The target is the PTS lactose/cellobiose transporter subunit IIA from Bombilactobacillus mellis.

Target sequence: MDNKLITETAMKIIVHAGNARSLFHEIVKNNKQMDQELIINKIKEAEDELLKAHNIQTKLLQTEANGDKIVMTLLLSHAQDTLTEATMEEYVTKLFFNNREKIQ

Starting nanobody, numbered sequentially along the chain: QVQLQESGGGLVQAGGSLRLSCAASGSTLRYYPMGWYRQAPGKEREFVAGIRSTGDTKYADSVKGRFTISRDNAKNTVYLQMNSLKPEDTAVYYCAVSLTVVAIFINTGVDGIDYWGQGTQVTVSS

Predicted structure:
Amino acid sequence: MDNKLITETAMKIIVHAGNARSLFHEIVKNNKQMDQELIINKIKEAEDELLKAHNIQTKLLQTEANGDKIVMTLLLSHAQDTLTEATMEEYVTKLFFNNREKIQ
Amino acid sequence: QVQLQESGGGLVQAGGSLRLSCAASGSTLRYYPMGWYRQAPGKEREFVAGIRSTGDTKYADSVKGRFTISRDNAKNTVYLQMNSLKPEDTAVYYCAVSLTVVAIFINTGVDGIDYWGQGTQVTVSS
């Protein structure tokens, strides 16, 4: 896999993970102005972005497992960090709703 | 704390059908991806089917076309309709909830699951 393709792949991961992170931030900050249907639709949109980012990561891992060399770059490392952060924000956002909906 | 209780397992002849139910208590499940996993004797627990809060689904290749996952958020319940059952489908079936969509839809191992049910036995006789 050449360095130009690695850079493009890393940027796609960063964009999709960043979009997901932004949507989860919006949900957490603005949920009191949102009805349940809007919250669910925003969660769907954020999850779609996470799935896109993770699918790209999975293809990259499969490429390496099939014997193609992938040179680790600072940008690719940042892409992995951004995706991990977005996944953690998904978890925190959903825990927030789990705790909010426990009102007796 | 979410608690999950499966029902609907049993003994069935090959080619038959069963419908599993998983009822949740302690919290609503409307925001969470959910799935069904199964474990045959001496085997590791494996992904069967997953469903997102809005209804999008994923299936293991071995069950695609035969099994249908669905959810009823008003009843806080997830279902697995199992048709054209084979002896190879014999297993304990577990309801699962994850807070991360990737755990159900991409990385379908057991490590990403946050809540498990107790399991229900499905036995398919030849």

All structures and binding effects here are computed, not measured, and may be mistaken.

The first mutant carries Thr54Ala in the binder's CDR2, and it is predicted to bind better than the starting design. Alanine rests against the target's Lys44 just as threonine does, so that contact apparently needs neither the hydroxyl nor the branch. The binder's Arg52 also settles against the target's Glu47, which may contribute. This mutant becomes the parent sequence.

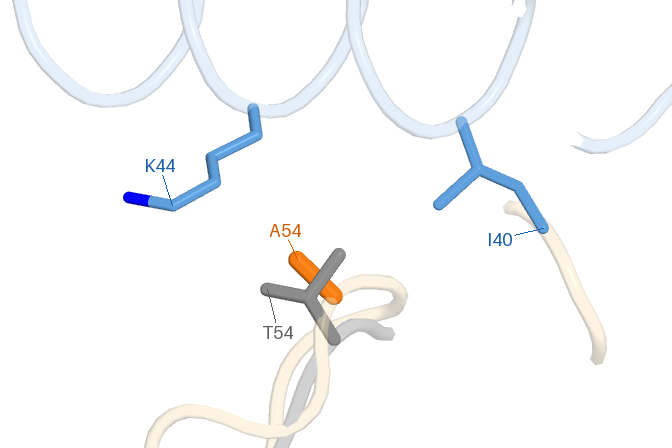
Thr54Ala beside Ile40 and Lys44, with the old side chain in gray, the new one in orange and target residues in blue. Here and below, any dashes link polar atoms that lie close in one sampled model; the text counts only contacts that most of the models share.

Tyr32Ser and Met34Val, both in CDR1, give a predicted gain. Tyrosine lies against the target's Lys94 and Asn98 and hydrogen bonds to the Lys94 backbone, whereas the small serine hydrogen bonds to Asn98. Position 34 has no lasting target contact in either form. Elsewhere, the binder's Arg30 gains contact with the target's Ile40. The credit cannot be divided, and both changes enter the parent sequence.

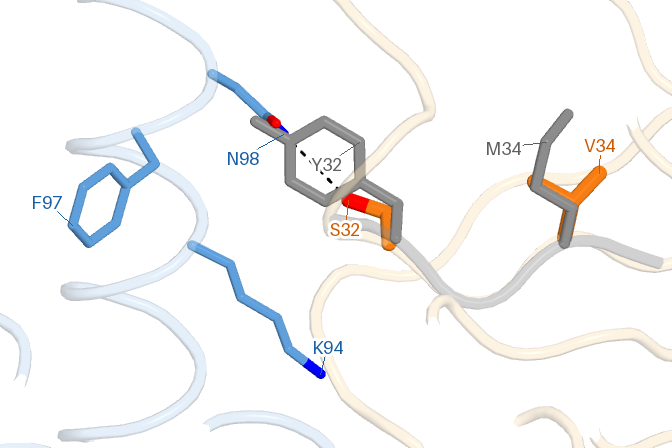
Tyr32Ser and Met34Val, with the target's Lys94, Phe97 and Asn98.

Val110Thr in CDR3 leaves predicted binding essentially unchanged. Neither valine nor the similarly shaped threonine engages the target, so the added hydroxyl has no partner there. The parent sequence keeps valine.

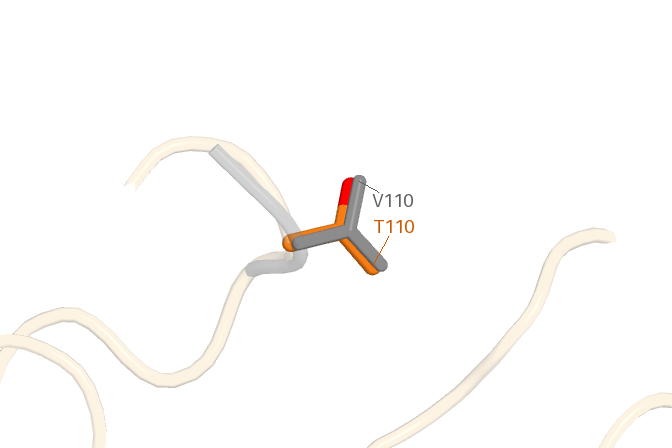
Val110Thr, with no target residue near enough to draw.

Combining Ser32Ala with Leu99Ala in CDR3 brings a large predicted loss. Without its hydroxyl, position 32 gives up the hydrogen bond to the target's Asn98. Leucine spans the target's Tyr91, Lys94 and Leu95, but alanine packs only against Tyr91, though the backbone hydrogen bond to Lys94 survives. The binder's Thr100 also loses touch with Tyr91. Either truncation could be responsible, and neither is kept.

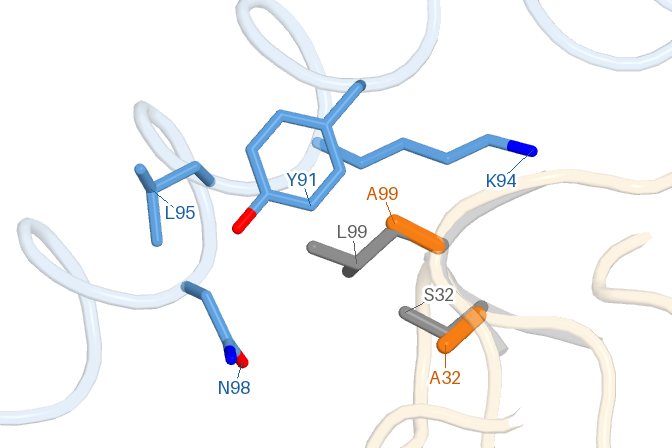
Leu99Ala and Ser32Ala, with the target's Tyr91, Lys94, Leu95 and Asn98.

With Leu99His and Tyr115Phe, both in CDR3, the prediction is about level with the parent sequence. Histidine covers the same target residues as leucine and retains the backbone hydrogen bond, which suggests that bulk matters more here than a purely hydrocarbon side chain. Tyrosine at 115 only grazes the target's Leu95, and phenylalanine makes no lasting contact. The parent sequence stands.

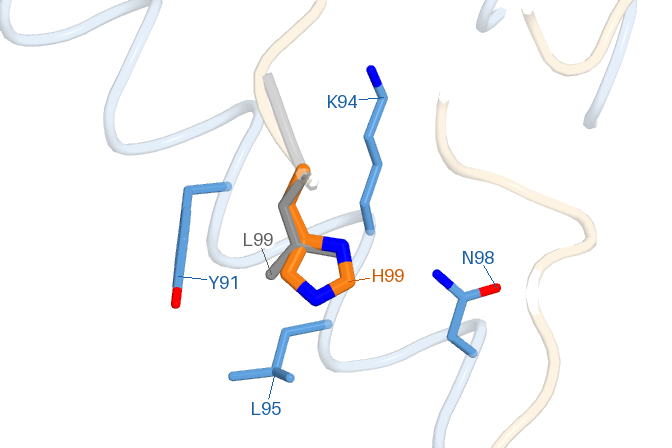
Leu99His among the target's Tyr91, Lys94, Leu95 and Asn98.

A mutant with Ser27Arg in CDR1 and Arg52Lys in CDR2 is predicted to bind much worse. Arginine at 27 trades a hydrogen bond to the target's Asn98 backbone for contacts with Asn98 and Asn99. At 52, arginine's broad guanidinium group forms salt bridges with both Glu47 and Asp48 of the target, while lysine pairs only with Asp48. That is a plausible cause, although the binder's Leu99 also loses its backbone hydrogen bond. Both changes are dropped.

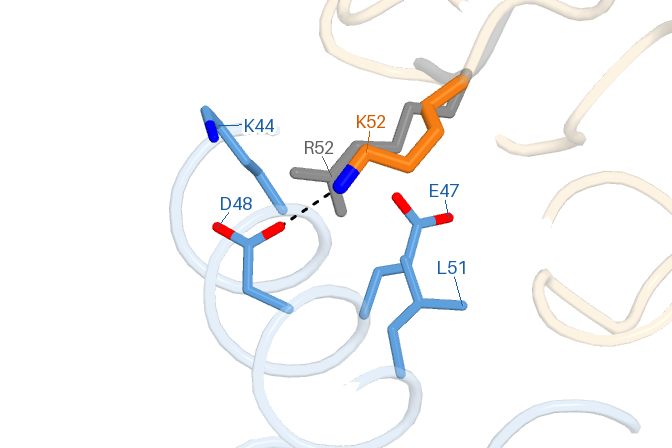
Arg52Lys facing the target's Lys44, Glu47, Asp48 and Leu51.

Leu29Ile in CDR1 together with Val102His in CDR3 yields a predicted gain. Isoleucine brushes the target's Asn98, where leucine has no lasting contact, and histidine lies against the target's His54 as valine does. The binder's Ser27 shifts its hydrogen bond to the target's Asn99, and Arg52 bonds to the target's Lys44 backbone, while some packing by Arg30 and Arg52 disappears. These exchanges do not clearly explain the gain. The pair is carried into the parent sequence.

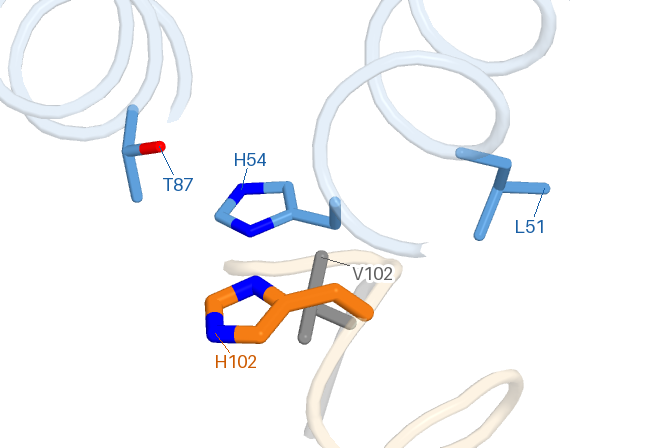
Val102His near the target's Leu51, His54 and Thr87.

Arg52His, made alone, causes a large predicted loss. Arginine bridges to the target's Glu47 and Asp48 and hydrogen bonds to the Lys44 backbone. Histidine, shorter and mostly uncharged, merely leans on Lys44, and a new hydrogen bond from the binder's Ser53 to Glu47 does not compensate. This acidic patch appears to need a long, positively charged partner, and arginine stays.

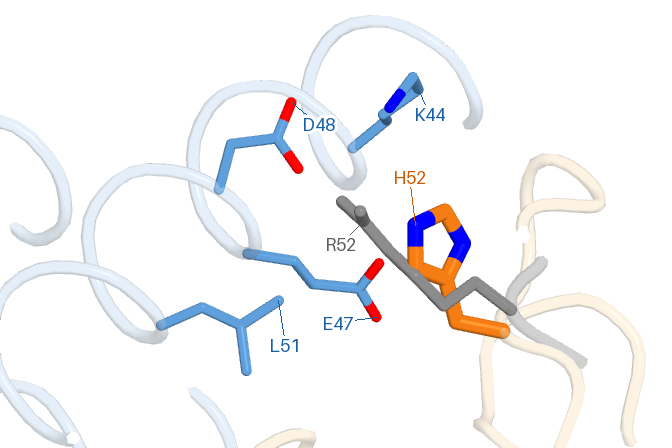
Arg52His with the target's Lys44, Glu47, Asp48 and Leu51.

Pairing Thr28Tyr in CDR1 with Arg52Asn gives far worse predicted binding. The mutant cannot be placed reliably on the target, so its contacts are unknown. In the parent sequence, Thr28 nestles against the target's Asn98, Glu101 and Ile103, with main-chain hydrogen bonds to Asn98 and Glu101. A large ring might disturb that fit, but asparagine's lack of charge at 52 could be enough by itself. Neither change is retained.

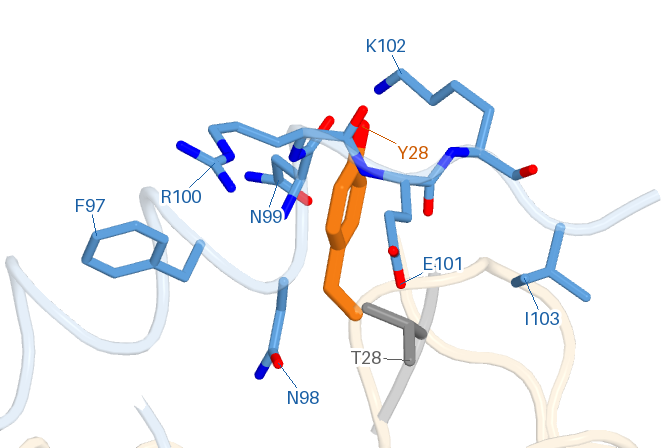
Thr28Tyr laid onto the parent sequence's pose, beside the target's stretch from Phe97 to Ile103.

For Ala54Ile with His102Asn, the predicted loss is large. No dependable binding arrangement emerges here either. In the parent sequence, these binder positions contact the target's Lys44 and His54, respectively. Branched isoleucine may crowd Lys44, in keeping with alanine's advantage over threonine, but its effect cannot be separated from that of asparagine. The parent sequence is unchanged.

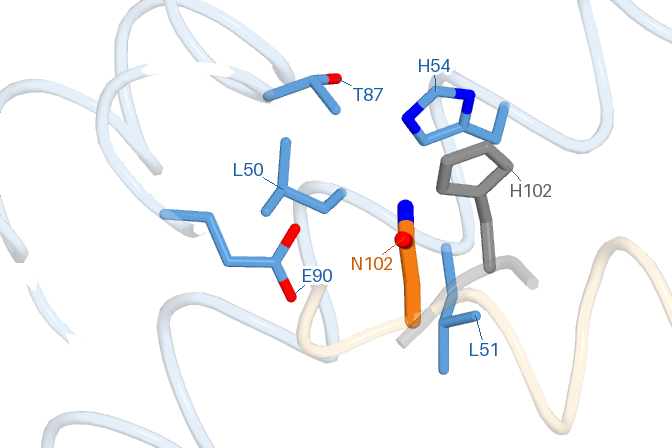
His102Asn laid onto the parent sequence's pose, with the target's Leu50, Leu51, His54, Thr87 and Glu90.

Asp56Lys in CDR2 and Asp114Asn in CDR3 make no appreciable difference to predicted binding. Aspartate at 56 hardly reaches the target's Lys44. Lysine forms a salt bridge with the target's Asp48 but sits near the like charge of Lys44, so attraction and repulsion may cancel. Position 114 only skims the target's Tyr91 in either form. The parent sequence keeps both aspartates.

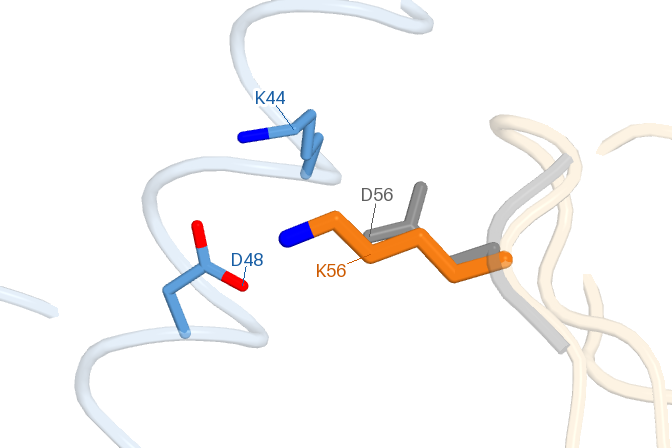
Asp56Lys with the target's Lys44 and Asp48.

The His102Ser mutant is predicted to bind about as well as the parent sequence. Serine still touches the target's His54, so the imidazole ring seems dispensable. This also cautions against attributing the earlier gain from Leu29Ile and Val102His to that ring. Histidine remains in place.

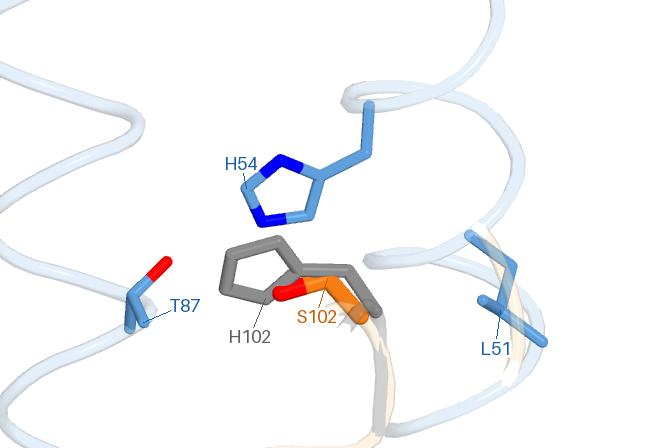
His102Ser near the target's Leu51, His54 and Thr87.

Ser32Leu plus Val101Glu in CDR3 produces a large predicted loss. Leucine contacts the target's Lys94 but cannot reproduce serine's hydrogen bond to Asn98. Glutamate keeps valine's packing against the target's Glu47 and Leu51 and its backbone hydrogen bond to Glu90, and adds a salt bridge to Lys94. However, its charge now lies close to both Glu47 and Glu90, where repulsion may outweigh that benefit. The binder's Arg30 also loses its salt bridge to the target's Glu101. Both changes are set aside.

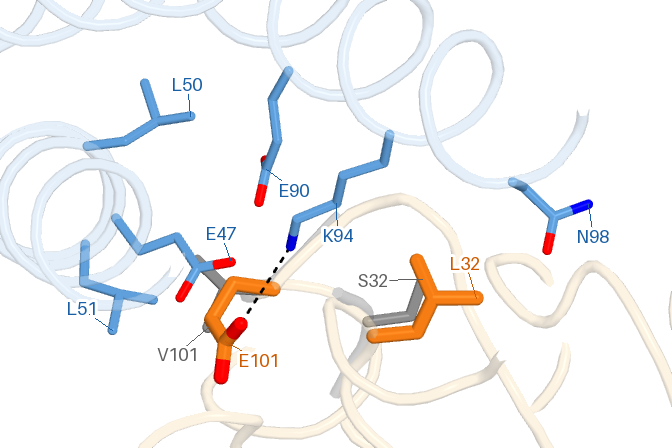
Val101Glu and Ser32Leu, with the target's Glu47, Leu50, Leu51, Glu90, Lys94 and Asn98.

When Arg52Lys is combined with Ile106Tyr in CDR3, the mutant is predicted to bind much worse. Lysine again pairs only with the target's Asp48, giving up Glu47 and the Lys44 backbone. Isoleucine lies along the target's Leu51, His54, Asn55 and Thr58, while tyrosine leaves Leu51 and adds a hydrogen bond to Thr58. Since every mutant lacking Arg52 has fared badly, tyrosine need not be to blame. The parent sequence is retained.

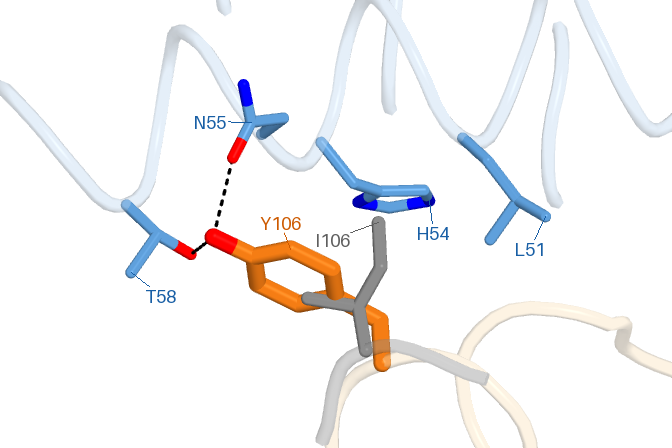
Ile106Tyr along the target's Leu51, His54, Asn55 and Thr58.

Tyr31Asn in CDR1 with Asp56Trp results in a large predicted loss. The mutant has no well-defined position on the target. In the parent sequence, Tyr31 covers a largely hydrophobic patch formed by the target's Gln36, Ile39, Ile40, Ile43 and Phe97, which a small polar asparagine would probably leave unfilled. Tryptophan adds considerable bulk near the target's Lys44 and may also contribute. Neither change goes forward.

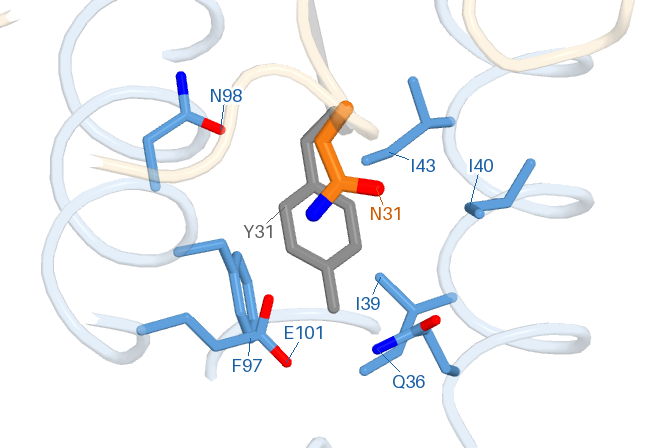
Tyr31Asn laid onto the parent sequence's pose, with target residues including Gln36, Ile39, Ile40, Ile43 and Phe97.

Predicted binding is far worse with Ala54Ser and Thr100Arg in CDR3. The computed complex is too uncertain to read contacts from. In the parent sequence, Thr100 fits against the target's Thr87, Glu90 and Tyr91, and a long arginine may not be accommodated despite the nearby acid. Serine is a modest change beside the target's Lys44, but it is not tested alone. Both are discarded.

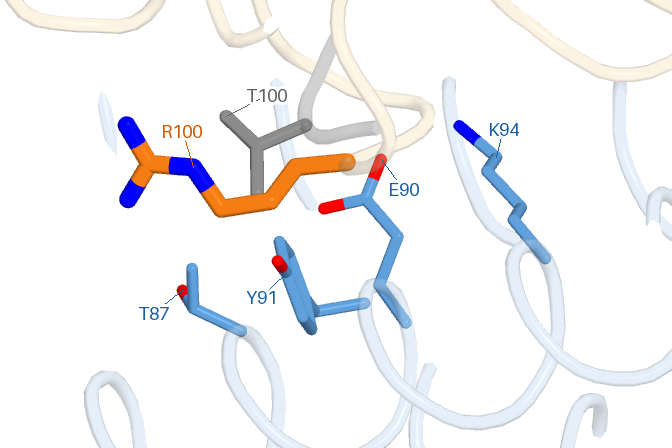
Thr100Arg laid onto the parent sequence's pose, with the target's Thr87, Glu90, Tyr91 and Lys94.

A mutant bearing Ser27Tyr and Arg52Ile shows a large predicted loss. Tyrosine rests on the target's Asn98 in place of serine's hydrogen bond to Asn99. Isoleucine only grazes the target's Glu47 and Leu51 and offers no charge to the acidic patch. As with Arg52His, the binder's Ser53 bonds to Glu47 without rescuing the prediction, so losing arginine is the likely main cause. The parent sequence stays as it is.

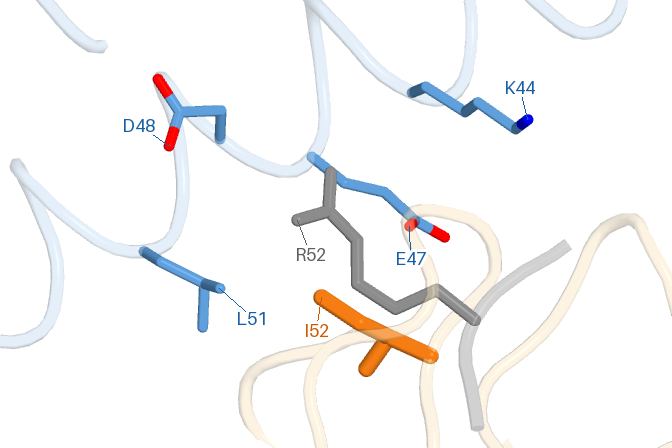
Arg52Ile with the target's Lys44, Glu47, Asp48 and Leu51.

Ser53Leu in CDR2 with Tyr115Lys is predicted to bind worse. Leucine packs against the target's Ile40, Ile43 and Lys44, where serine makes only glancing contact with that helix, and lysine at 115 loses the faint touch on the target's Leu95. Meanwhile, the binder's Tyr31 leaves the target's Ile39, and Ser27 and Arg30 also lose contacts. Leucine may gain its place at CDR1's expense, though the pair does not prove it. Neither change is kept.

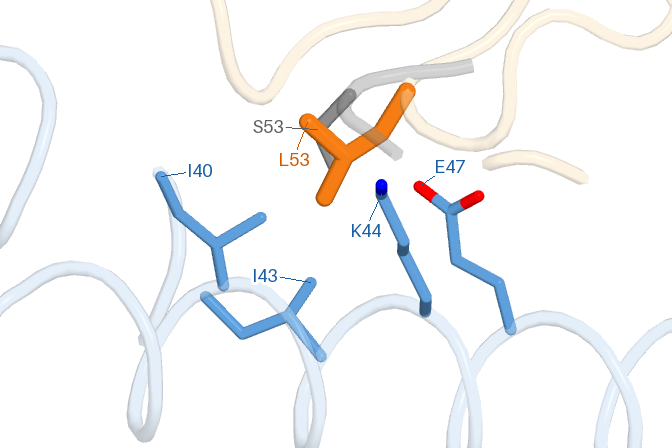
Ser53Leu against the target's Ile40, Ile43, Lys44 and Glu47.

The best design overall carries Leu29Ile, Tyr32Ser, Met34Val, Thr54Ala and Val102His. It is predicted to bind much better than the starting nanobody, and its interface is modelled with confidence.

Final sequence: QVQLQESGGGLVQAGGSLRLSCAASGSTIRYSPVGWYRQAPGKEREFVAGIRSAGDTKYADSVKGRFTISRDNAKNTVYLQMNSLKPEDTAVYYCAVSLTVHAIFINTGVDGIDYWGQGTQVTVSS

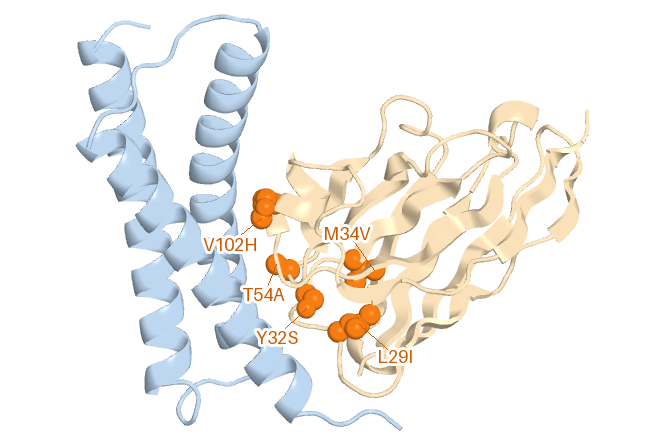
The whole final complex, with the target in pale blue, the binder in pale orange and side chains that differ from the start as orange spheres.

The predictions favor, most clearly, arginine at binder position 52, where it reaches both Glu47 and Asp48 of the target. Beside it, alanine at 54 is preferred to threonine against the target's Lys44. The remaining preferences rest on paired changes and modelled contacts, so they are less certain. In CDR1, they point to a compact Thr28 against the target's Asn98 and the loop that follows, an aromatic Tyr31 on the patch around Ile40 and Phe97, and a small hydrogen-bonding Ser32 facing Asn98. In CDR3, they point to leucine or histidine at 99 to cover the target's Tyr91, Lys94 and Leu95, a compact Thr100, an uncharged Val101, and a hydrophobic Ile106 along the helix bearing Leu51. Binder positions 102, 110, 114 and 115 tolerate at least some substitutions.

The predictions argue against replacing Arg52, even with lysine. More tentatively, they disfavor shrinking binder residues 31 or 99, adding bulk at 53, 54 or 100, and placing an acid between the target's Glu47 and Glu90.